The target was a DUF3572 domain-containing protein.

Target sequence: MQQETAETIALQALGWLAAQDELLPVFLGATGASEQDVRMRATEPEFLGAVLDFLMMDDAWVVGFCDAQGLKYETPMMARAALPGGAQMSWT

Starting minibinder sequence: SLKERRIQRVLEEILELAKREVKEYKESGGEISSEEFAEELADEIVEILEENPEVLEDLRFFEYVVKIIQLLKEGGVSDRAIEKLAKRVLRRQ

Computed backbone of the complex, before any changes:
């Protein structure tokens, strides 16, 4: 998967999270990001990687996102691997 | 509030613009490239955002960007052109 494609998948995940009123505050708390950070960093590969890391913390969120976007379950993991820091996830 | 309702109306206007433009793009039969189409649509969207900067304060903005991405994908716009449009819209460039 090319990095540009992974960035778009992560952006779709961010948009999905934003539509989940109950999840957006949890995401901000977990990442230490403010709403302004989200606005300013939404095109940064490192931040987009963190979005996917958060999404993959819960199988139900991964399923909900993938179902909404017509994506296969492995797509978020493949996208994460193509973003900065993704290779380090191989430890687990 | 009146501000929240106006933001919602602007977001819906952007989405409806994208729907109309994608329909015309599909009907053009490739008269213009995916890149040309995406640049023109991004120009129009950025102009609306510049006239309505309060839209960017509402995180629902990201939800609508994703809706636009999906419309473009379904309309046959190339992934590269879609990615460029998304970056321009998010940076208002």
């Amino acid at each position: 998967m090319q990095q540009e494609t992974a960035e778009t998948i992560a952006l779709q995940a961010l948009g999905w999270l934003a539509a989940q009123d109950e999840l957006l505050p949890v995401f901000l708390g977990a990442t230490g990001a403010s709403e302004q950070d989200v606005r300013m960093r939404a095109t940064e590969p490192e931040f987009l990687g963190a979005v996917l890391d958060f999404l993959m913390m819960d199988d139900a969120w991964v399923v909900g996102f993938c179902d909404a976007q017509g994506l296969k379950y492995e797509t978020p993991m493949m996208a994460r691997a193509a973003l900065p820091g993704g290779a380090q996830m191989s430890w687990t | 509030s009146l501000k929240e309702r106006r933001i919602q109306r602007v977001l819906e206007e952007i989405l409806e613009l994208a729907k109309r433009e994608v329909k015309e793009y599909k009907e053009s039969g490739g008269e213009i490239s995916s890149e040309e189409f995406a640049e023109e649509l991004a120009d129009e969207i950025v102009e609306i955002l510049e006239e309505n900067p309060e839209v960017l304060e509402d995180l629902r903005f990201f939800e609508y960007v994703v809706k636009i991405i999906q419309l473009l994908k379904e309309g046959g716009v190339s992934d590269r052109a879609i990615e460029k449009l998304a970056k321009r819209v998010l940076r208002r460039q």

All structures and binding changes reported here were predicted by computation, and none was observed in an experiment.

The first variant, with isoleucine in place of binder Leu90, was predicted to enhance affinity. Both side chains lay against target Leu11 and Thr43 from helix 5, so the contacts did not explain the gain, although the branching of isoleucine may have fitted this surface better. This variant became the parent sequence, the design on which further substitutions were made.

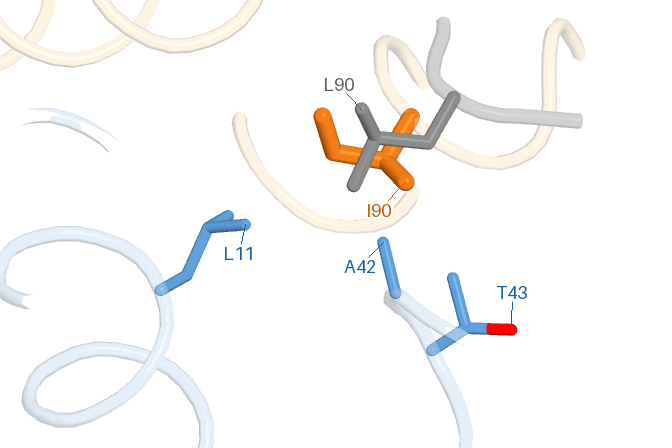
Isoleucine (new side chain, orange) in place of binder Leu90 (old side chain, gray), with target Leu11, Ala42 and Thr43 (blue). These views use one predicted model apiece and draw its polar contacts as dashes; the discussion ignores those that don't recur across predictions.

Valine in place of Ile69, in binder helix 4, amounted to a large predicted setback. Isoleucine had rested against target Gln12, whereas the variant could not be placed on the target with confidence. Valine is shorter by one carbon and may have filled the space less well. The parent sequence was retained.

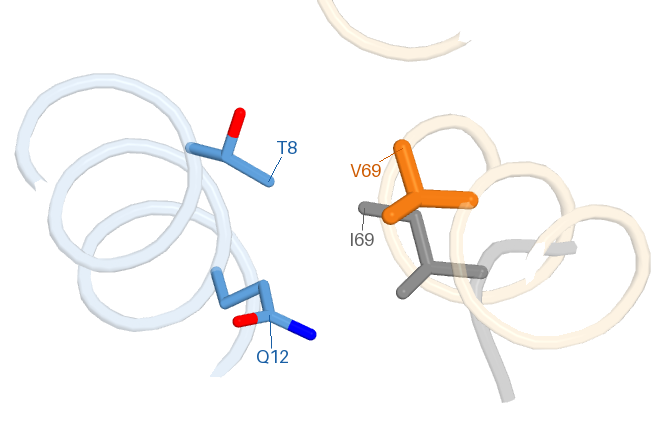
Valine in place of binder Ile69, with target Thr8 and Gln12.

For phenylalanine in place of Leu56 together with lysine in place of Glu83, the computed result was far poorer binding. In the parent sequence, Leu56 of helix 3 only grazed target Arg39, while Glu83 of helix 5 hydrogen-bonded to target Thr5, lay against Thr5 and Thr8, and sat near the like charge of Glu4. Lysine might have been expected to complement that charge, but no reliable arrangement of the complex emerged. Neither substitution could be blamed alone, and both were dropped.

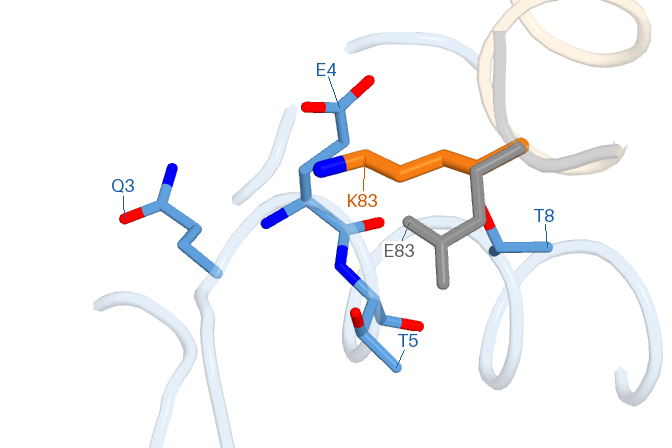
Lysine in place of binder Glu83, laid onto the pose of the parent sequence, with target Gln3, Glu4, Thr5 and Thr8.

With asparagine in place of Lys73, in binder helix 4, the modeled interaction lost strength against the parent sequence. Lysine had brushed target Gln12, Gln69 and Leu71, and asparagine made no lasting contact. A long side chain was probably needed to reach the target from here, and lysine was kept.

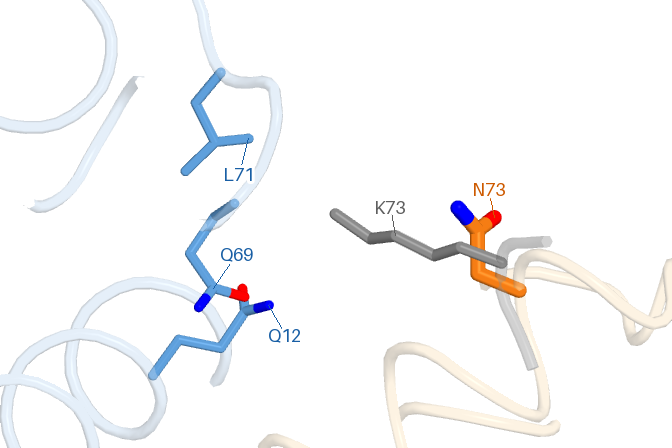
Asparagine in place of binder Lys73, with target Gln12, Gln69 and Leu71.

The modeled complex suggested that aspartate in place of Gln70, combined with leucine in place of Glu83, tightened binding greatly. Binder Asp70, in helix 4, only skimmed target Gln12 and Gln69, much as glutamine had skimmed Ala68 and Gln69. Leu83 gave up the hydrogen bond to target Thr5 and settled against Glu4 and Glu7. Elsewhere, binder Arg80 gained a salt bridge to target Glu4, binder Lys87 and Arg91 engaged target Thr43, and binder Phe62 lost contact with target Leu11. Relief of charge repulsion near Glu4 was a plausible cause, though the two substitutions were not tested separately. Both entered the parent sequence.

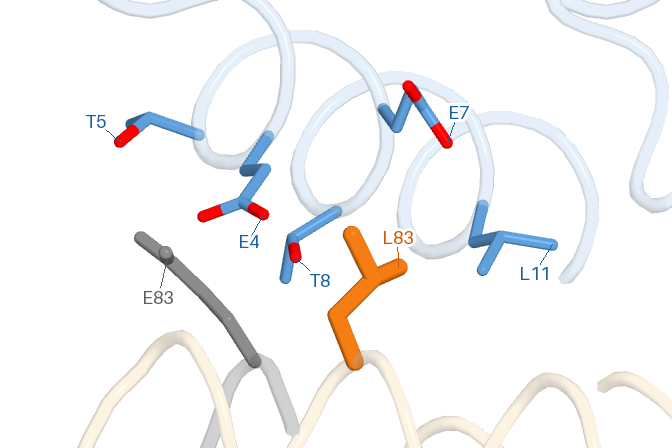
Leucine in place of binder Glu83, with target Glu4, Thr5, Glu7, Thr8 and Leu11.

The variant with lysine in place of Leu59 was predicted to bind less strongly than the parent sequence. From helix 4, leucine had nestled against target Leu24, Glu35 and Val38, whereas lysine made only a glancing contact with target Asp21. The salt bridge of binder Arg80 was also lost, although binder Ile69 and Asp79 gained contacts. This largely nonpolar patch appeared to suit leucine better than a charged group, and the substitution was set aside.

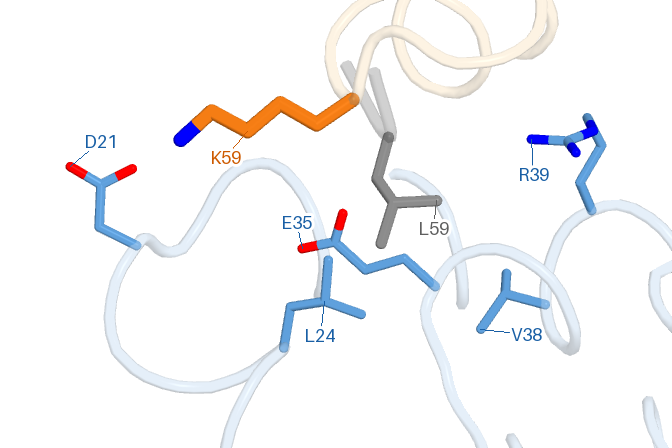
Lysine in place of binder Leu59, with target Asp21, Leu24, Glu35, Val38 and Arg39.

Asparagine in place of both Arg80 and Leu83 was computed to be roughly neutral for affinity. Binder position 80 lost its salt bridge and scarcely reached target Glu4. Asn83, however, stayed against Glu4 and hydrogen-bonded to its backbone and to target Glu7 and Thr8. These bonds from an uncharged amide may have offset the lost ion pair. The parent sequence was left unchanged.

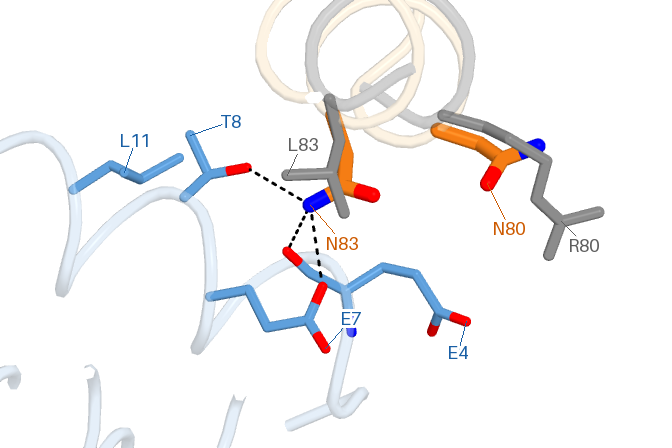
Asparagine in place of binder Arg80 and Leu83, with target Glu4, Glu7, Thr8 and Leu11.

Glutamate in place of Leu56 was, in the prediction, a major setback. The marginal contact of leucine with target Arg39 gave way to a backbone hydrogen bond, and binder Arg91 gained a bond to the backbone of target Met40. The new acid formed no salt bridge with Arg39, but the contacts did not account for the decline. Leucine was retained.

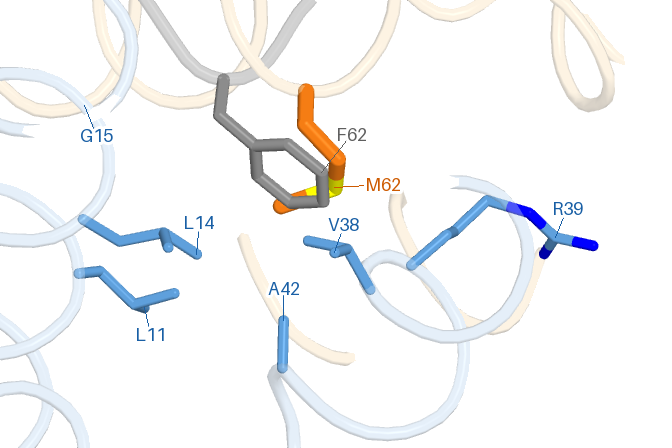
Glutamate in place of binder Leu56, with target Arg39.

For lysine in place of Leu59 with alanine in place of Arg91, the prediction was poorer binding. Lys59 held no stable contact where leucine had covered target Leu24, Glu35 and Val38. Ala91, in helix 5, could not reproduce the hydrogen bond of arginine to target Thr43 and hardly reached it. Binder Lys87 also lost a salt bridge to target Glu7, and new contacts from binder Lys73 and Asp79 apparently did not compensate. Neither substitution was carried forward.

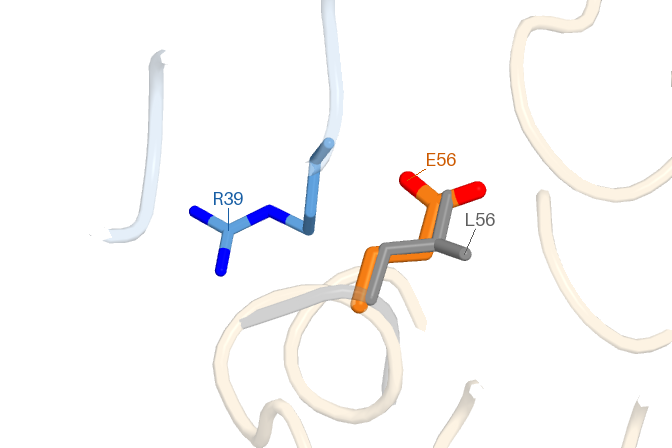
Lysine in place of binder Leu59, with target Leu24, Glu35, Val38 and Arg39.

When valine in place of Ile69 was tried on the current parent sequence, the computed interaction lost strength. Isoleucine had leaned on target Thr8 in this background, and valine met Gln12 instead. Binder Lys73 and Asp79 gained contacts, but binder Leu59, Lys87 and Ile90 lost theirs with target Val38, Glu7 and Thr43, respectively. The smaller side chain may have changed how the helices sat on the target. Isoleucine was again kept.

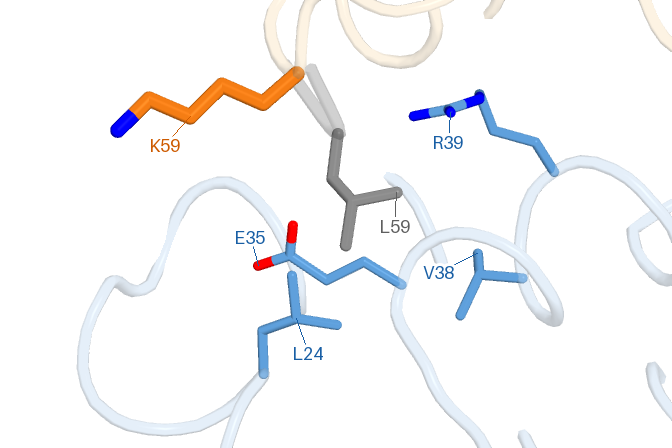
Valine in place of binder Ile69, with target Thr8 and Gln12.

Modeling indicated that tyrosine in place of Leu59, with lysine in place of Arg80, loosened binding greatly. Tyrosine made no persistent contact with the target patch around Leu24 and Val38, perhaps because its ring was too bulky. Lys80 kept the positive charge but not the salt bridge to target Glu4. The share of each substitution was unresolved, and both were discarded.

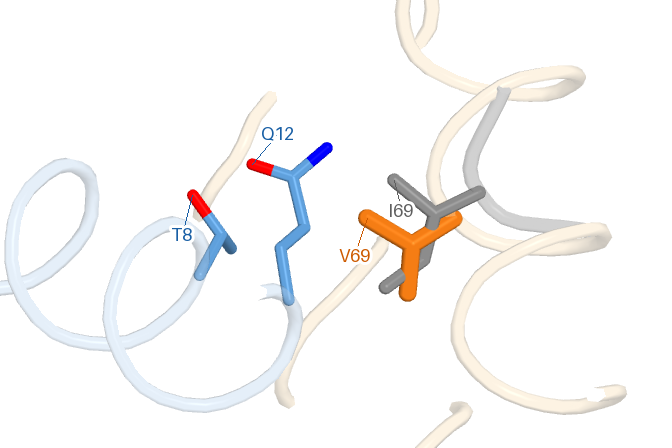
Tyrosine in place of binder Leu59, with target Ala18, Leu24, Glu35, Val38 and Arg39.

The variant with alanine in place of Glu57, in binder helix 3, was predicted to bind less strongly than the parent sequence. A backbone hydrogen bond to target Arg39 was replaced by faint contacts with Glu35 and Arg39. Since alanine has the same backbone groups, the effect may have come from a local shift of the chain. Glutamate stayed.

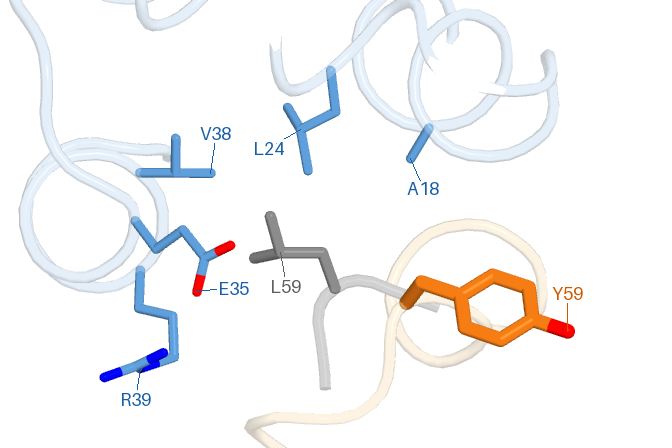
Alanine in place of binder Glu57, with target Arg39.

Phenylalanine in place of Leu41, in binder helix 2, was predicted to reduce affinity. Neither residue had a lasting contact with the target, so the interface offered no explanation. The larger ring may have disturbed the binder's own packing. The substitution was not adopted.

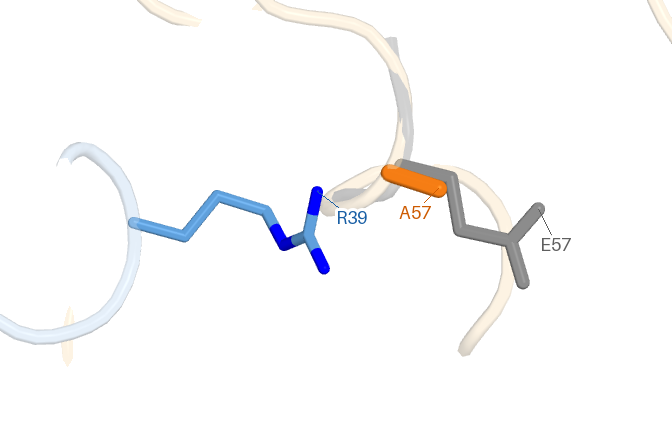
Phenylalanine in place of binder Leu41, with no target residue close enough to be drawn.

Aspartate in place of Glu63 and leucine in place of Arg80 together made for a computed setback. Binder position 63, in helix 4, lay against target Ala19 with either acid, while Leu80 could form no salt bridge and only grazed target Glu4. Losing that ion pair with nothing gained in return may have mattered, but an effect of the shorter acid could not be excluded. The parent sequence stood.

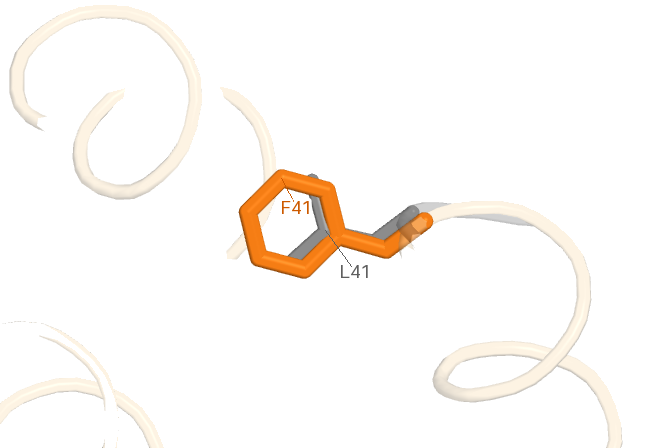
Aspartate in place of binder Glu63, with target Gly15 and Ala19.

For lysine in place of Val66, in binder helix 4, the predicted result was greatly improved binding. Valine had rested on target Gln12, whereas lysine extended across Gln12, Gly15 and Trp16 and hydrogen-bonded to target Gln69. Its long hydrocarbon stem probably covered surface that valine could not reach while bringing the amine to a polar partner. In addition, binder Ile69 gained contact with target Leu11, and binder Asp70 and Lys73 formed hydrogen bonds to target Gln69 and Thr8, respectively. This variant became the parent sequence.

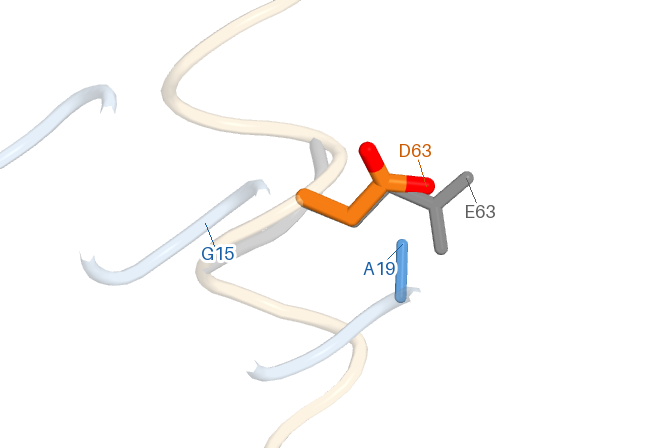
Lysine in place of binder Val66, with target Leu11, Gln12, Gly15, Trp16 and Gln69.

With glycine in place of Phe62, the modeled interaction lost much of its strength. The ring had projected from helix 4 onto target Leu14, Val38, Arg39 and Ala42, and without it no dependable binding geometry was found. Glycine probably left this mostly hydrophobic site empty and may also have destabilized the helix. Phenylalanine was retained.

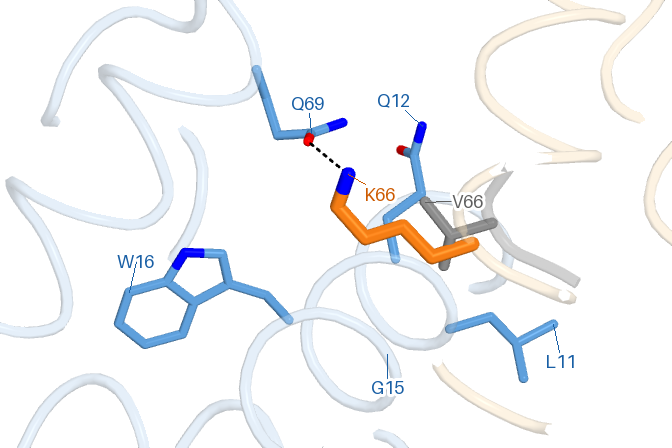
Glycine in place of binder Phe62, with target Leu14, Gly15, Ala18, Val38, Arg39 and Ala42.

Methionine in place of Phe62, tried earlier while the parent sequence still carried Val66, left modeled binding about unchanged. Methionine met target Arg39 instead of Leu14, Val38 and Ala42, and new contacts from binder Leu56, Phe61 and Ile69 may have compensated. It was not carried forward.

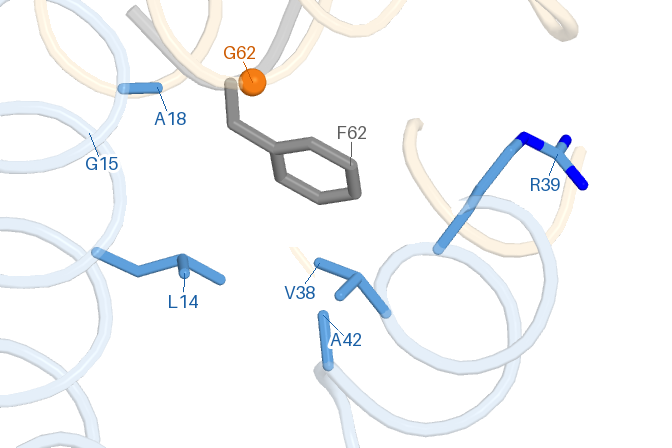
Glycine in place of binder Phe62, with target Leu14, Gly15, Ala18, Val38, Arg39 and Ala42.

The best design overall carried Lys66, Asp70, Leu83 and Ile90. It had a confidently modeled interface and was predicted to bind far better than the starting design.

Final sequence: SLKERRIQRVLEEILELAKREVKEYKESGGEISSEEFAEELADEIVEILEENPEVLEDLRFFEYVKKIIDLLKEGGVSDRAILKLAKRVIRRQ

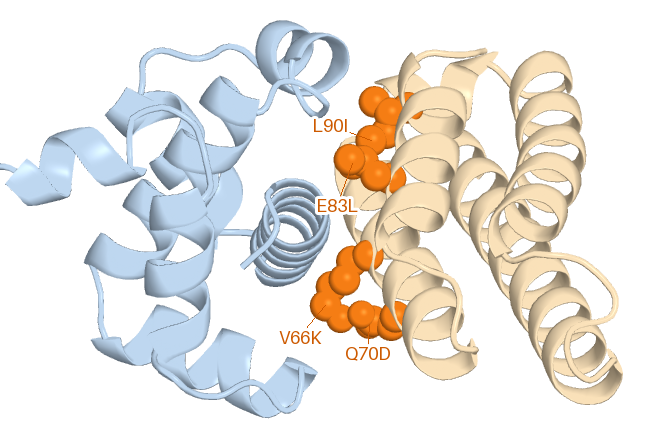
The final complex, with the target in pale blue, the binder in pale orange and the side chains that differ from the start as orange spheres.

The predictions favored an interface carried by binder helices 4 and 5. On helix 4, they favored leucine at position 59 and a large nonpolar residue at 62 for the surface around target Val38, lysine at 66 reaching target Trp16 and Gln69, isoleucine at 69 and lysine at 73. On helix 5, they favored an uncharged residue at 83 beside target Glu4 and Glu7 (tested only alongside binder Asp70), a polar partner for Glu4 at 80 or 83, and isoleucine at 90, with Arg91 retained against target Thr43. They disfavored lysine at 59, glycine at 62, shorter side chains at 69 and 73, and the substitutions tried at 41, 56 and 57, although those last positions made little or no side-chain contact with the target.